Biochemist: The surface this minibinder covers is a long, mostly helical face of a WXG100 family type VII secretion target from Clostridia, with nonpolar side chains flanked by charged ones.

The target sequence is: MASYKSISITFGNALAQAQKLESSAEQMRNASQKLESIEESLRSEWEGESASLYLQKCDALKQKLEKTAGDLVQIAAVIRKSAKSYRDAEIKALQAIATKGKG

The starting binder is: LKEVERRYRELARRAEAILRASGDAFPRDYRWLVKAIQLAEVMVDLARDTDSPIARQAAEDVARVHLRLGEAFAEDLERRVRAAN

Computed backbone of the complex, before any changes:
Amino acid sequence: MASYKSISITFGNALAQAQKLESSAEQMRNASQKLESIEESLRSEWEGESASLYLQKCDALKQKLEKTAGDLVQIAAVIRKSAKSYRDAEIKALQAIATKGKG
Amino acid sequence: LKEVERRYRELARRAEAILRASGDAFPRDYRWLVKAIQLAEVMVDLARDTDSPIARQAAEDVARVHLRLGEAFAEDLERRVRAAN
Repeated sequence: MASYKSISITFGNALAQAQKLESSAEQMRNASQKLESIEESLRSEWEGESASLYLQKCDALKQKLEKTAGDLVQIAAVIRKSAKSYRDAEIKALQAIATKGKG
Repeated sequence: LKEVERRYRELARRAEAILRASGDAFPRDYRWLVKAIQLAEVMVDLARDTDSPIARQAAEDVARVHLRLGEAFAEDLERRVRAAN
């Protein structure tokens, strides 16, 4: 009873952690879209070759944000898989104890 | 995060002072300064709002790049305003 409850709480906490990483990735992708909008405004007004170098830098920074967002999603996926695996194993162990014990 | 927030606020204040001193004398250069400030602001907001240390560090790194560029734009404009007076 208490062991099943503690497994459930631990699993829920892990899912909450995964959700926070996924939410952060969404925030990063939204910020990347805002950067793109501002850069499009610059591109339409820009003259000269130094503008091209600055915009190349801006593109690299956006790629870093998108890569980091993807990494957070992958970490969240690992957390979800690991939490499910440990929860299932702990429930199996409790079930084995329950069927073995008379007292 | 305190560092990038402080630099952002200081750069915004420098932009306001430039506008007061120069009016419309350097309109294209002033727009570039404003855009650099806006780009930095997006990243400062992300760094402030995120619960992820990894996301915060990435946002701060990007903010520093935009702040460096904006500070260079501001320094150049400040020199031009002084020379015009």

How do they fit together?

Structural biologist: The binder's second helix runs along the target from about Q27 to E45, and its third covers target residues including Y54, L61 and L65. All structures and outcomes here are computed predictions, with nothing measured at the bench. Each candidate is compared with the template, meaning the best design so far.

Biochemist: Is L69W likely to harm binding?

Structural biologist: No, it is predicted to help greatly. On the third helix, binder L69 rests against target Y54. Tryptophan keeps that contact and reaches target L53, while binder F73 also settles against Y54. The broad ring probably covers this nonpolar patch more fully. This candidate becomes the template.

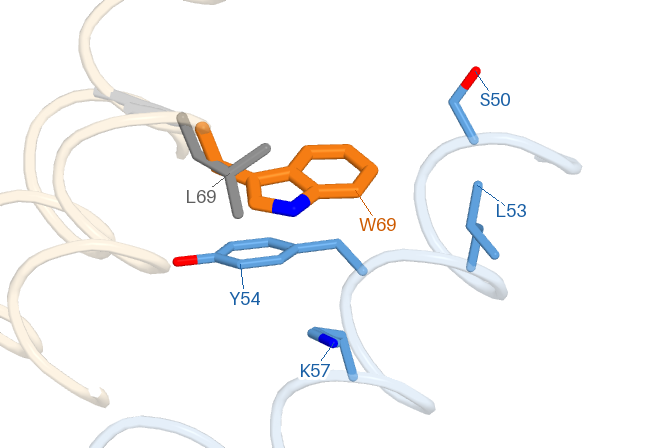
L69W beside target L53 and Y54, with the old side chain gray, the new one orange and target residues blue. In every panel, a dashed line is a polar contact in that particular model; the discussion ignores those that don't recur across predictions.

Biochemist: Would you call W32V with S52N beneficial, detrimental or neutral?

Structural biologist: Beneficial, in the prediction. On the second helix, valine keeps tryptophan's contacts with target L42 and W46 but gives up A51. In the binder's loop, S52 only grazes the target, whereas asparagine lies against target L72. Binder T50 loses its hydrogen bond to target S24, and binder I54 leaves L72. Neither edit can take the credit alone, and both enter the template.

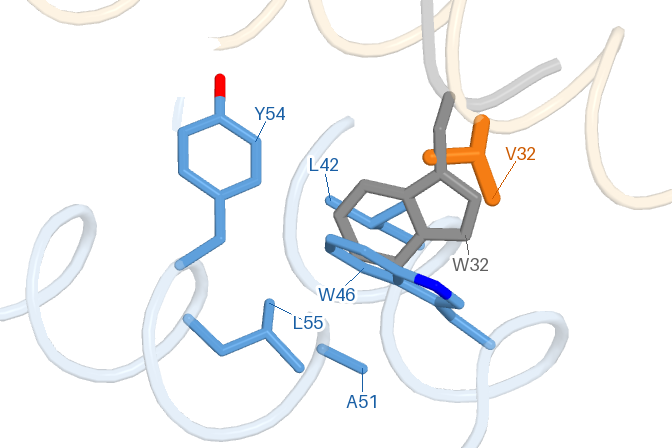
W32V with target L42, W46 and A51.

Biochemist: Quick question: does L39M make it bind better?

Structural biologist: No, predicted binding stays about the same. Binder L39, on the second helix, nestles among target L35, I38 and Y54. Methionine keeps the first two and trades Y54 for E39 and C58. A flexible nonpolar chain seems an adequate substitute, but the template keeps leucine.

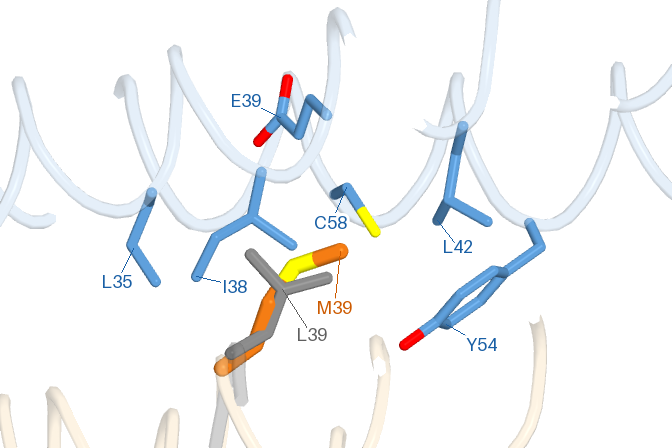
L39M among target L35, I38, E39, Y54 and C58.

Biochemist: Does L39Q leave affinity intact?

Structural biologist: No, predicted affinity drops sharply. Glutamine still touches target L35 and I38, and replaces packing against Y54 with a hydrogen bond. Binder A36, Q38 and L46 also lose contacts. The new bond probably fails to repay the lost packing and the cost of burying an amide.

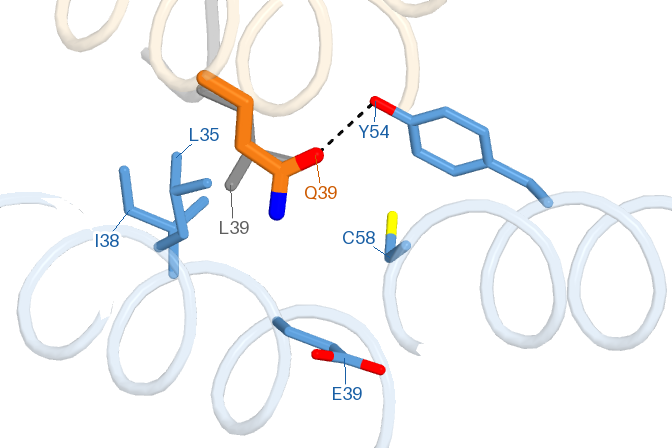
L39Q with target L35, I38 and Y54.

Biochemist: Relative to the template, is V42L a tighter or a looser binder?

Structural biologist: Much looser, as modelled. Binder V42, on the second helix, fits against target A31, K34 and L35. Leucine shifts from A31 toward I38, and binder A36 and L39 both lose target Y54. Its longer reach may disturb how the helix sits.

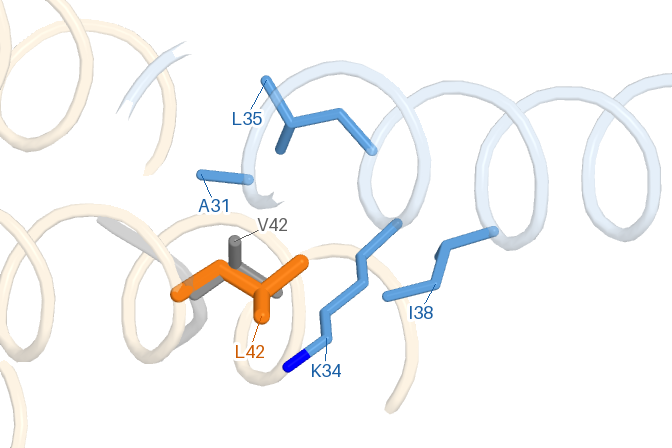
V42L against target A31, K34, L35 and I38.

Biochemist: Is L39Y together with F73Y likely to be harmful?

Structural biologist: Yes, a large loss is predicted. Tyrosine at binder position 39 gives up target I38 and Y54, hydrogen bonding instead to target E39 and the backbone of C58. On the third helix, binder F73 touches target W46 and Y54, but tyrosine there finds no steady partner. Both positions lose nonpolar packing, so either edit could be responsible.

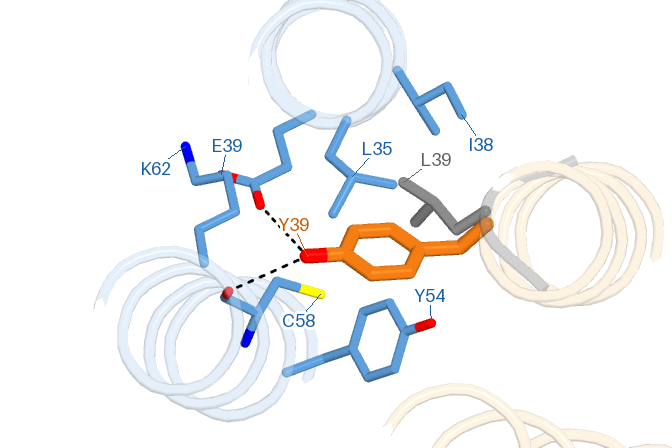
L39Y with target L35, E39, Y54 and C58.

Biochemist: Which label suits A55Y: beneficial, detrimental or neutral?

Structural biologist: Strongly detrimental, by prediction. Binder A55, on the third helix, sits against target M28. Tyrosine adds target S24 and L72, but binder L46 loses target A31, and binder A36 and F73 lose target Y54. I infer that the bulky ring props the surfaces apart, gaining local contacts at the expense of distant ones.

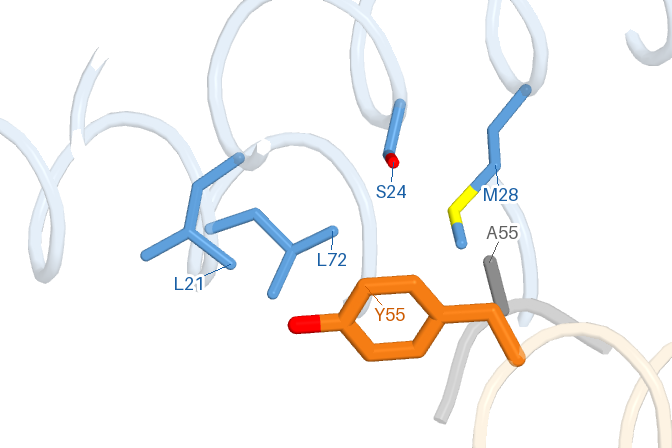
A55Y near target S24, M28 and L72.

Biochemist: Does L39V improve binding?

Structural biologist: No, it is predicted to bind far worse. Leucine bridges target L35, I38 and Y54, whereas the valine candidate cannot be placed reliably, so there are no new contacts to read. Valine may be too short to fill that space.

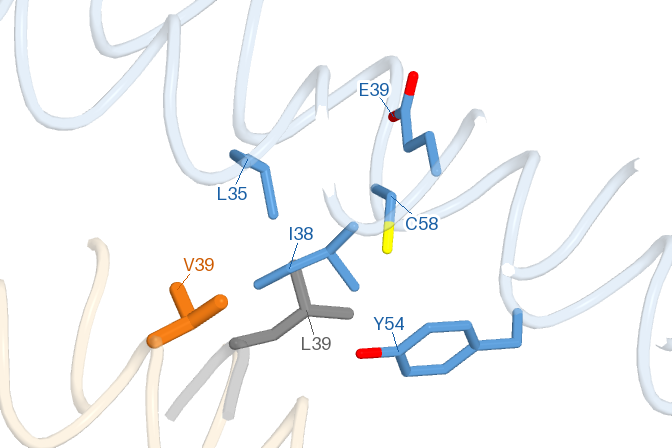
L39V with target L35, I38 and Y54.

Biochemist: Is affinity preserved with V42I?

Structural biologist: Yes, computed affinity is intact. Isoleucine keeps valine's contacts with target A31, K34 and L35, and binder K35 gains a salt bridge to target E45. Unlike leucine, isoleucine branches next to the backbone as valine does, which may explain the fit. The template retains valine.

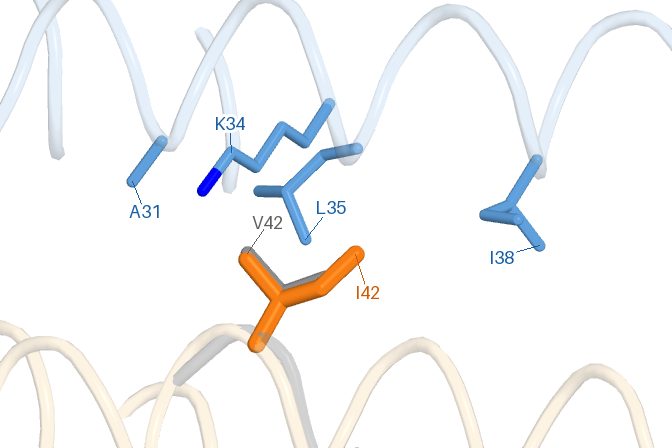
V42I against target A31, K34 and L35.

Biochemist: Is the candidate with R28W and K35Y tighter or looser than the template?

Structural biologist: Far looser, the prediction says. On the template's second helix, R28 only brushes target E45, while K35 lies along target I38 and L42 and hydrogen bonds to S41. With both aromatics, no dependable binding arrangement emerges. Each edit removes a positive charge and adds a bulky ring, and their effects cannot be separated.

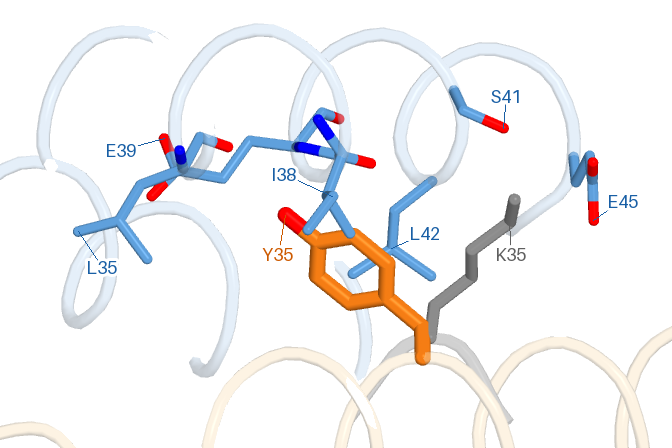
K35Y, laid onto the template's pose, near target I38, S41, L42 and E45.

Biochemist: Are A36F and L39H together likely to hurt binding?

Structural biologist: No, the pair is predicted to be neutral. Binder A36, on the second helix, touches target Y54, and phenylalanine adds target W46. Histidine keeps leucine's contacts with target L35, I38 and Y54 and hydrogen bonds to Y54, though binder F73 loses that tyrosine. One edit might be offsetting the other. Neither is carried forward.

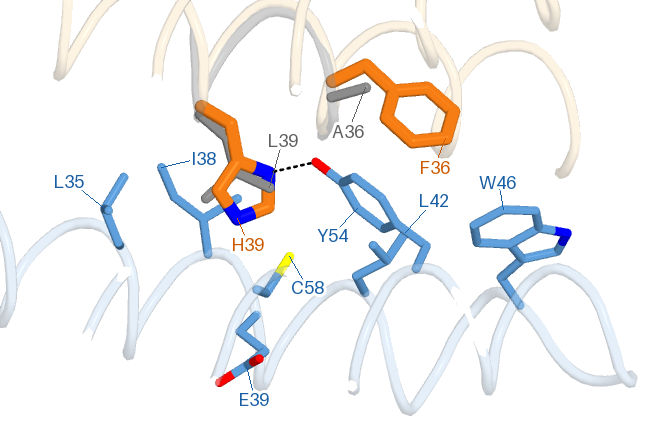
L39H and A36F with target L35, I38, W46 and Y54.

Biochemist: Beneficial, detrimental or neutral for R28E?

Structural biologist: Detrimental, by a wide computed margin. Arginine makes only glancing contact with target E45, and the glutamate candidate's placement is uncertain, so contacts do not explain the loss. Repulsion from target E45 and E47 is plausible, since charges act without touching.

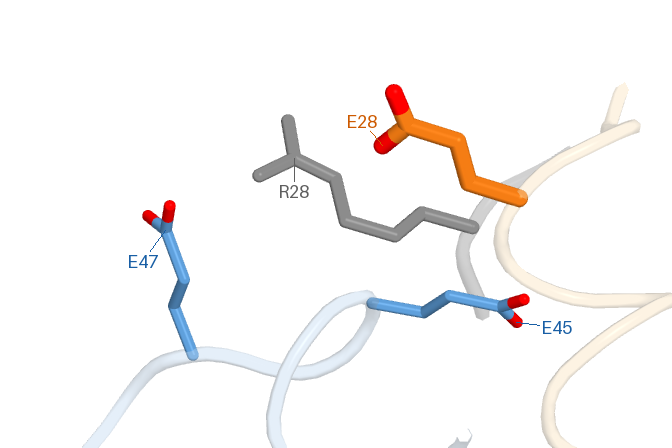
R28E near target E45 and E47.

Biochemist: Does V62I make it bind better?

Structural biologist: No, expected binding is about the same. Binder V62, on the third helix, touches target L61, and isoleucine also reaches L65. There seems to be room for the extra carbon but little reward, so valine stays.

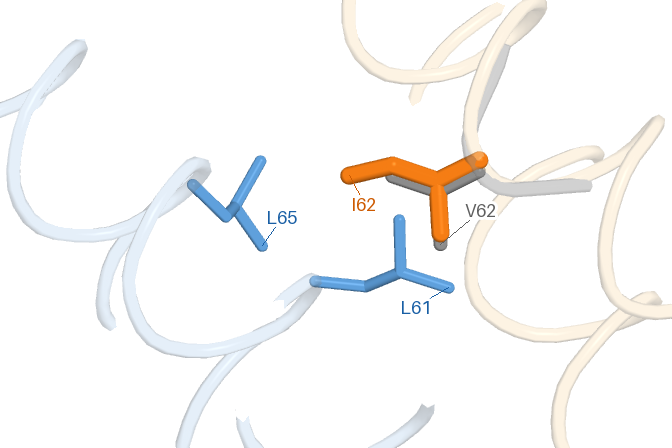
V62I beside target L61 and L65.

Biochemist: Does A36M leave affinity where it is?

Structural biologist: No, predicted affinity actually increases. Alanine reaches only target Y54, while methionine spans W46 and Y54. Binder K35 gains packing against target S41 and a salt bridge to E45, although binder F73 loses Y54. A flexible nonpolar chain probably fills the space between the rings. Phenylalanine reaches both too, but its pairing with L39H prevents a clean comparison. A36M joins the template.

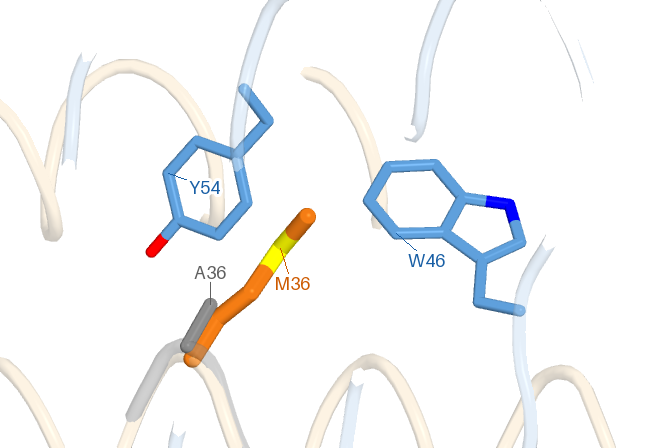
A36M with target W46 and Y54.

Biochemist: Against that template, is N52D tighter or looser?

Structural biologist: Neither; modelled affinity roughly matches. Aspartate touches target L72 as asparagine does, and binder T50 regains its hydrogen bond to target S24. That bond apparently brings little net benefit, and the template keeps asparagine.

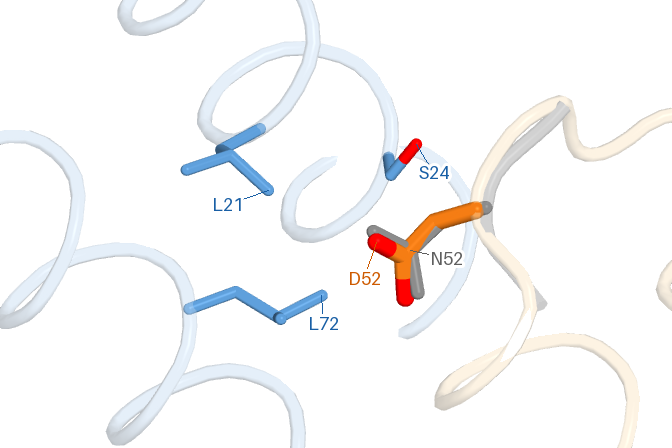
N52D near target L21, S24 and L72.

Biochemist: Is M43L likely to be harmful?

Structural biologist: No, it is expected to be neutral. At this second-helix position, methionine and leucine both contact target L35 and L65. Similar nonpolar bulk seems to do the same job, and methionine stays.

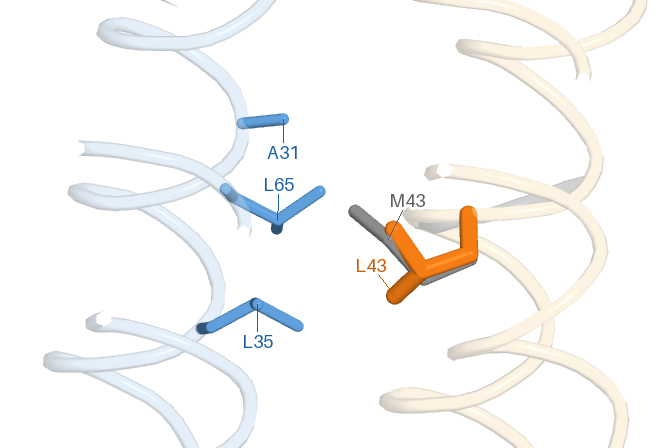
M43L with target L35 and L65.

Biochemist: How would you label V32I combined with L39M?

Structural biologist: Neutral, as predicted. Isoleucine keeps valine's contacts with target L42 and W46. Methionine holds target L35 and I38 but exchanges Y54 for E39, and binder Q38 loses target I38. The nonpolar cover appears largely preserved, and the template is unchanged.

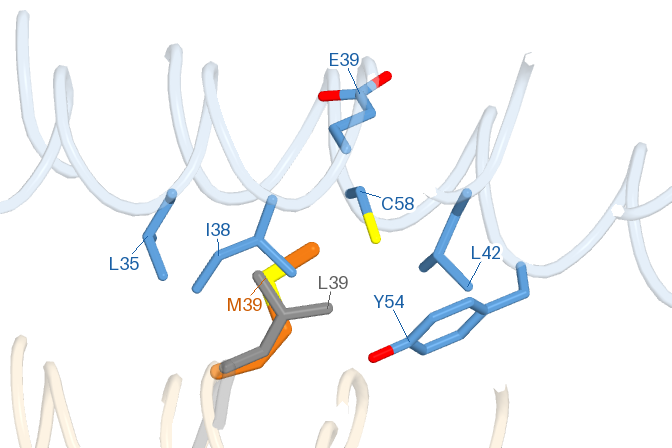
L39M among target L35, I38, E39 and Y54.

Biochemist: Which design ranks highest overall?

Structural biologist: The one carrying L69W, W32V, S52N and A36M. It is predicted to bind far better than the start, with a confidently modelled interface.

Its sequence is: LKEVERRYRELARRAEAILRASGDAFPRDYRVLVKMIQLAEVMVDLARDTDNPIARQAAEDVARVHLRWGEAFAEDLERRVRAAN

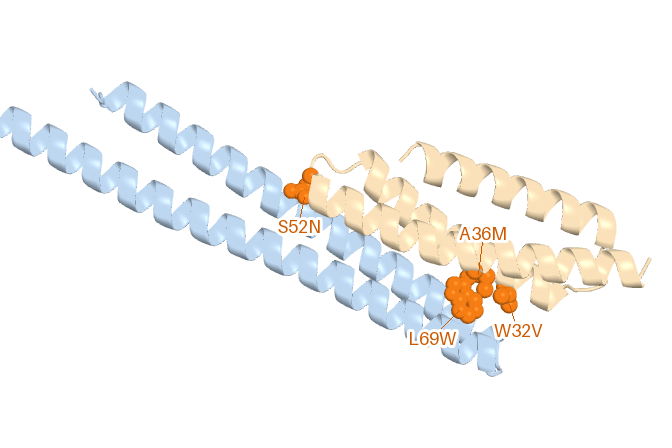
The whole final complex, with the target pale blue, the binder pale orange and side chains that differ from the start as orange spheres.

Biochemist: So what does this target want from a binder?

Structural biologist: The predictions favor fuller nonpolar cover around target W46, L53 and Y54, supplied by tryptophan at binder position 69 and methionine at 36, with valine or isoleucine at 32. Around target L35, they favor a close match of shape: leucine or methionine at binder positions 39 and 43, and valine or isoleucine at 42. Binder position 62 accepts either valine or isoleucine against target L61, while 55 fares better small.

Polar contacts complete the modelled interface. Binder R31 and K35 pair with target E45, binder D61 pairs with target K64, and binder H66 hydrogen bonds to target Y54, although no candidate isolates their worth. The predictions also favor keeping binder R28 near the target's acidic patch.

They disfavor glutamate at binder position 28, glutamine or valine at 39, leucine at 42 and tyrosine at 55, along with the pairs R28W with K35Y and L39Y with F73Y. Above all, they favor side chains that extend the nonpolar packing while leaving most of the existing fit undisturbed.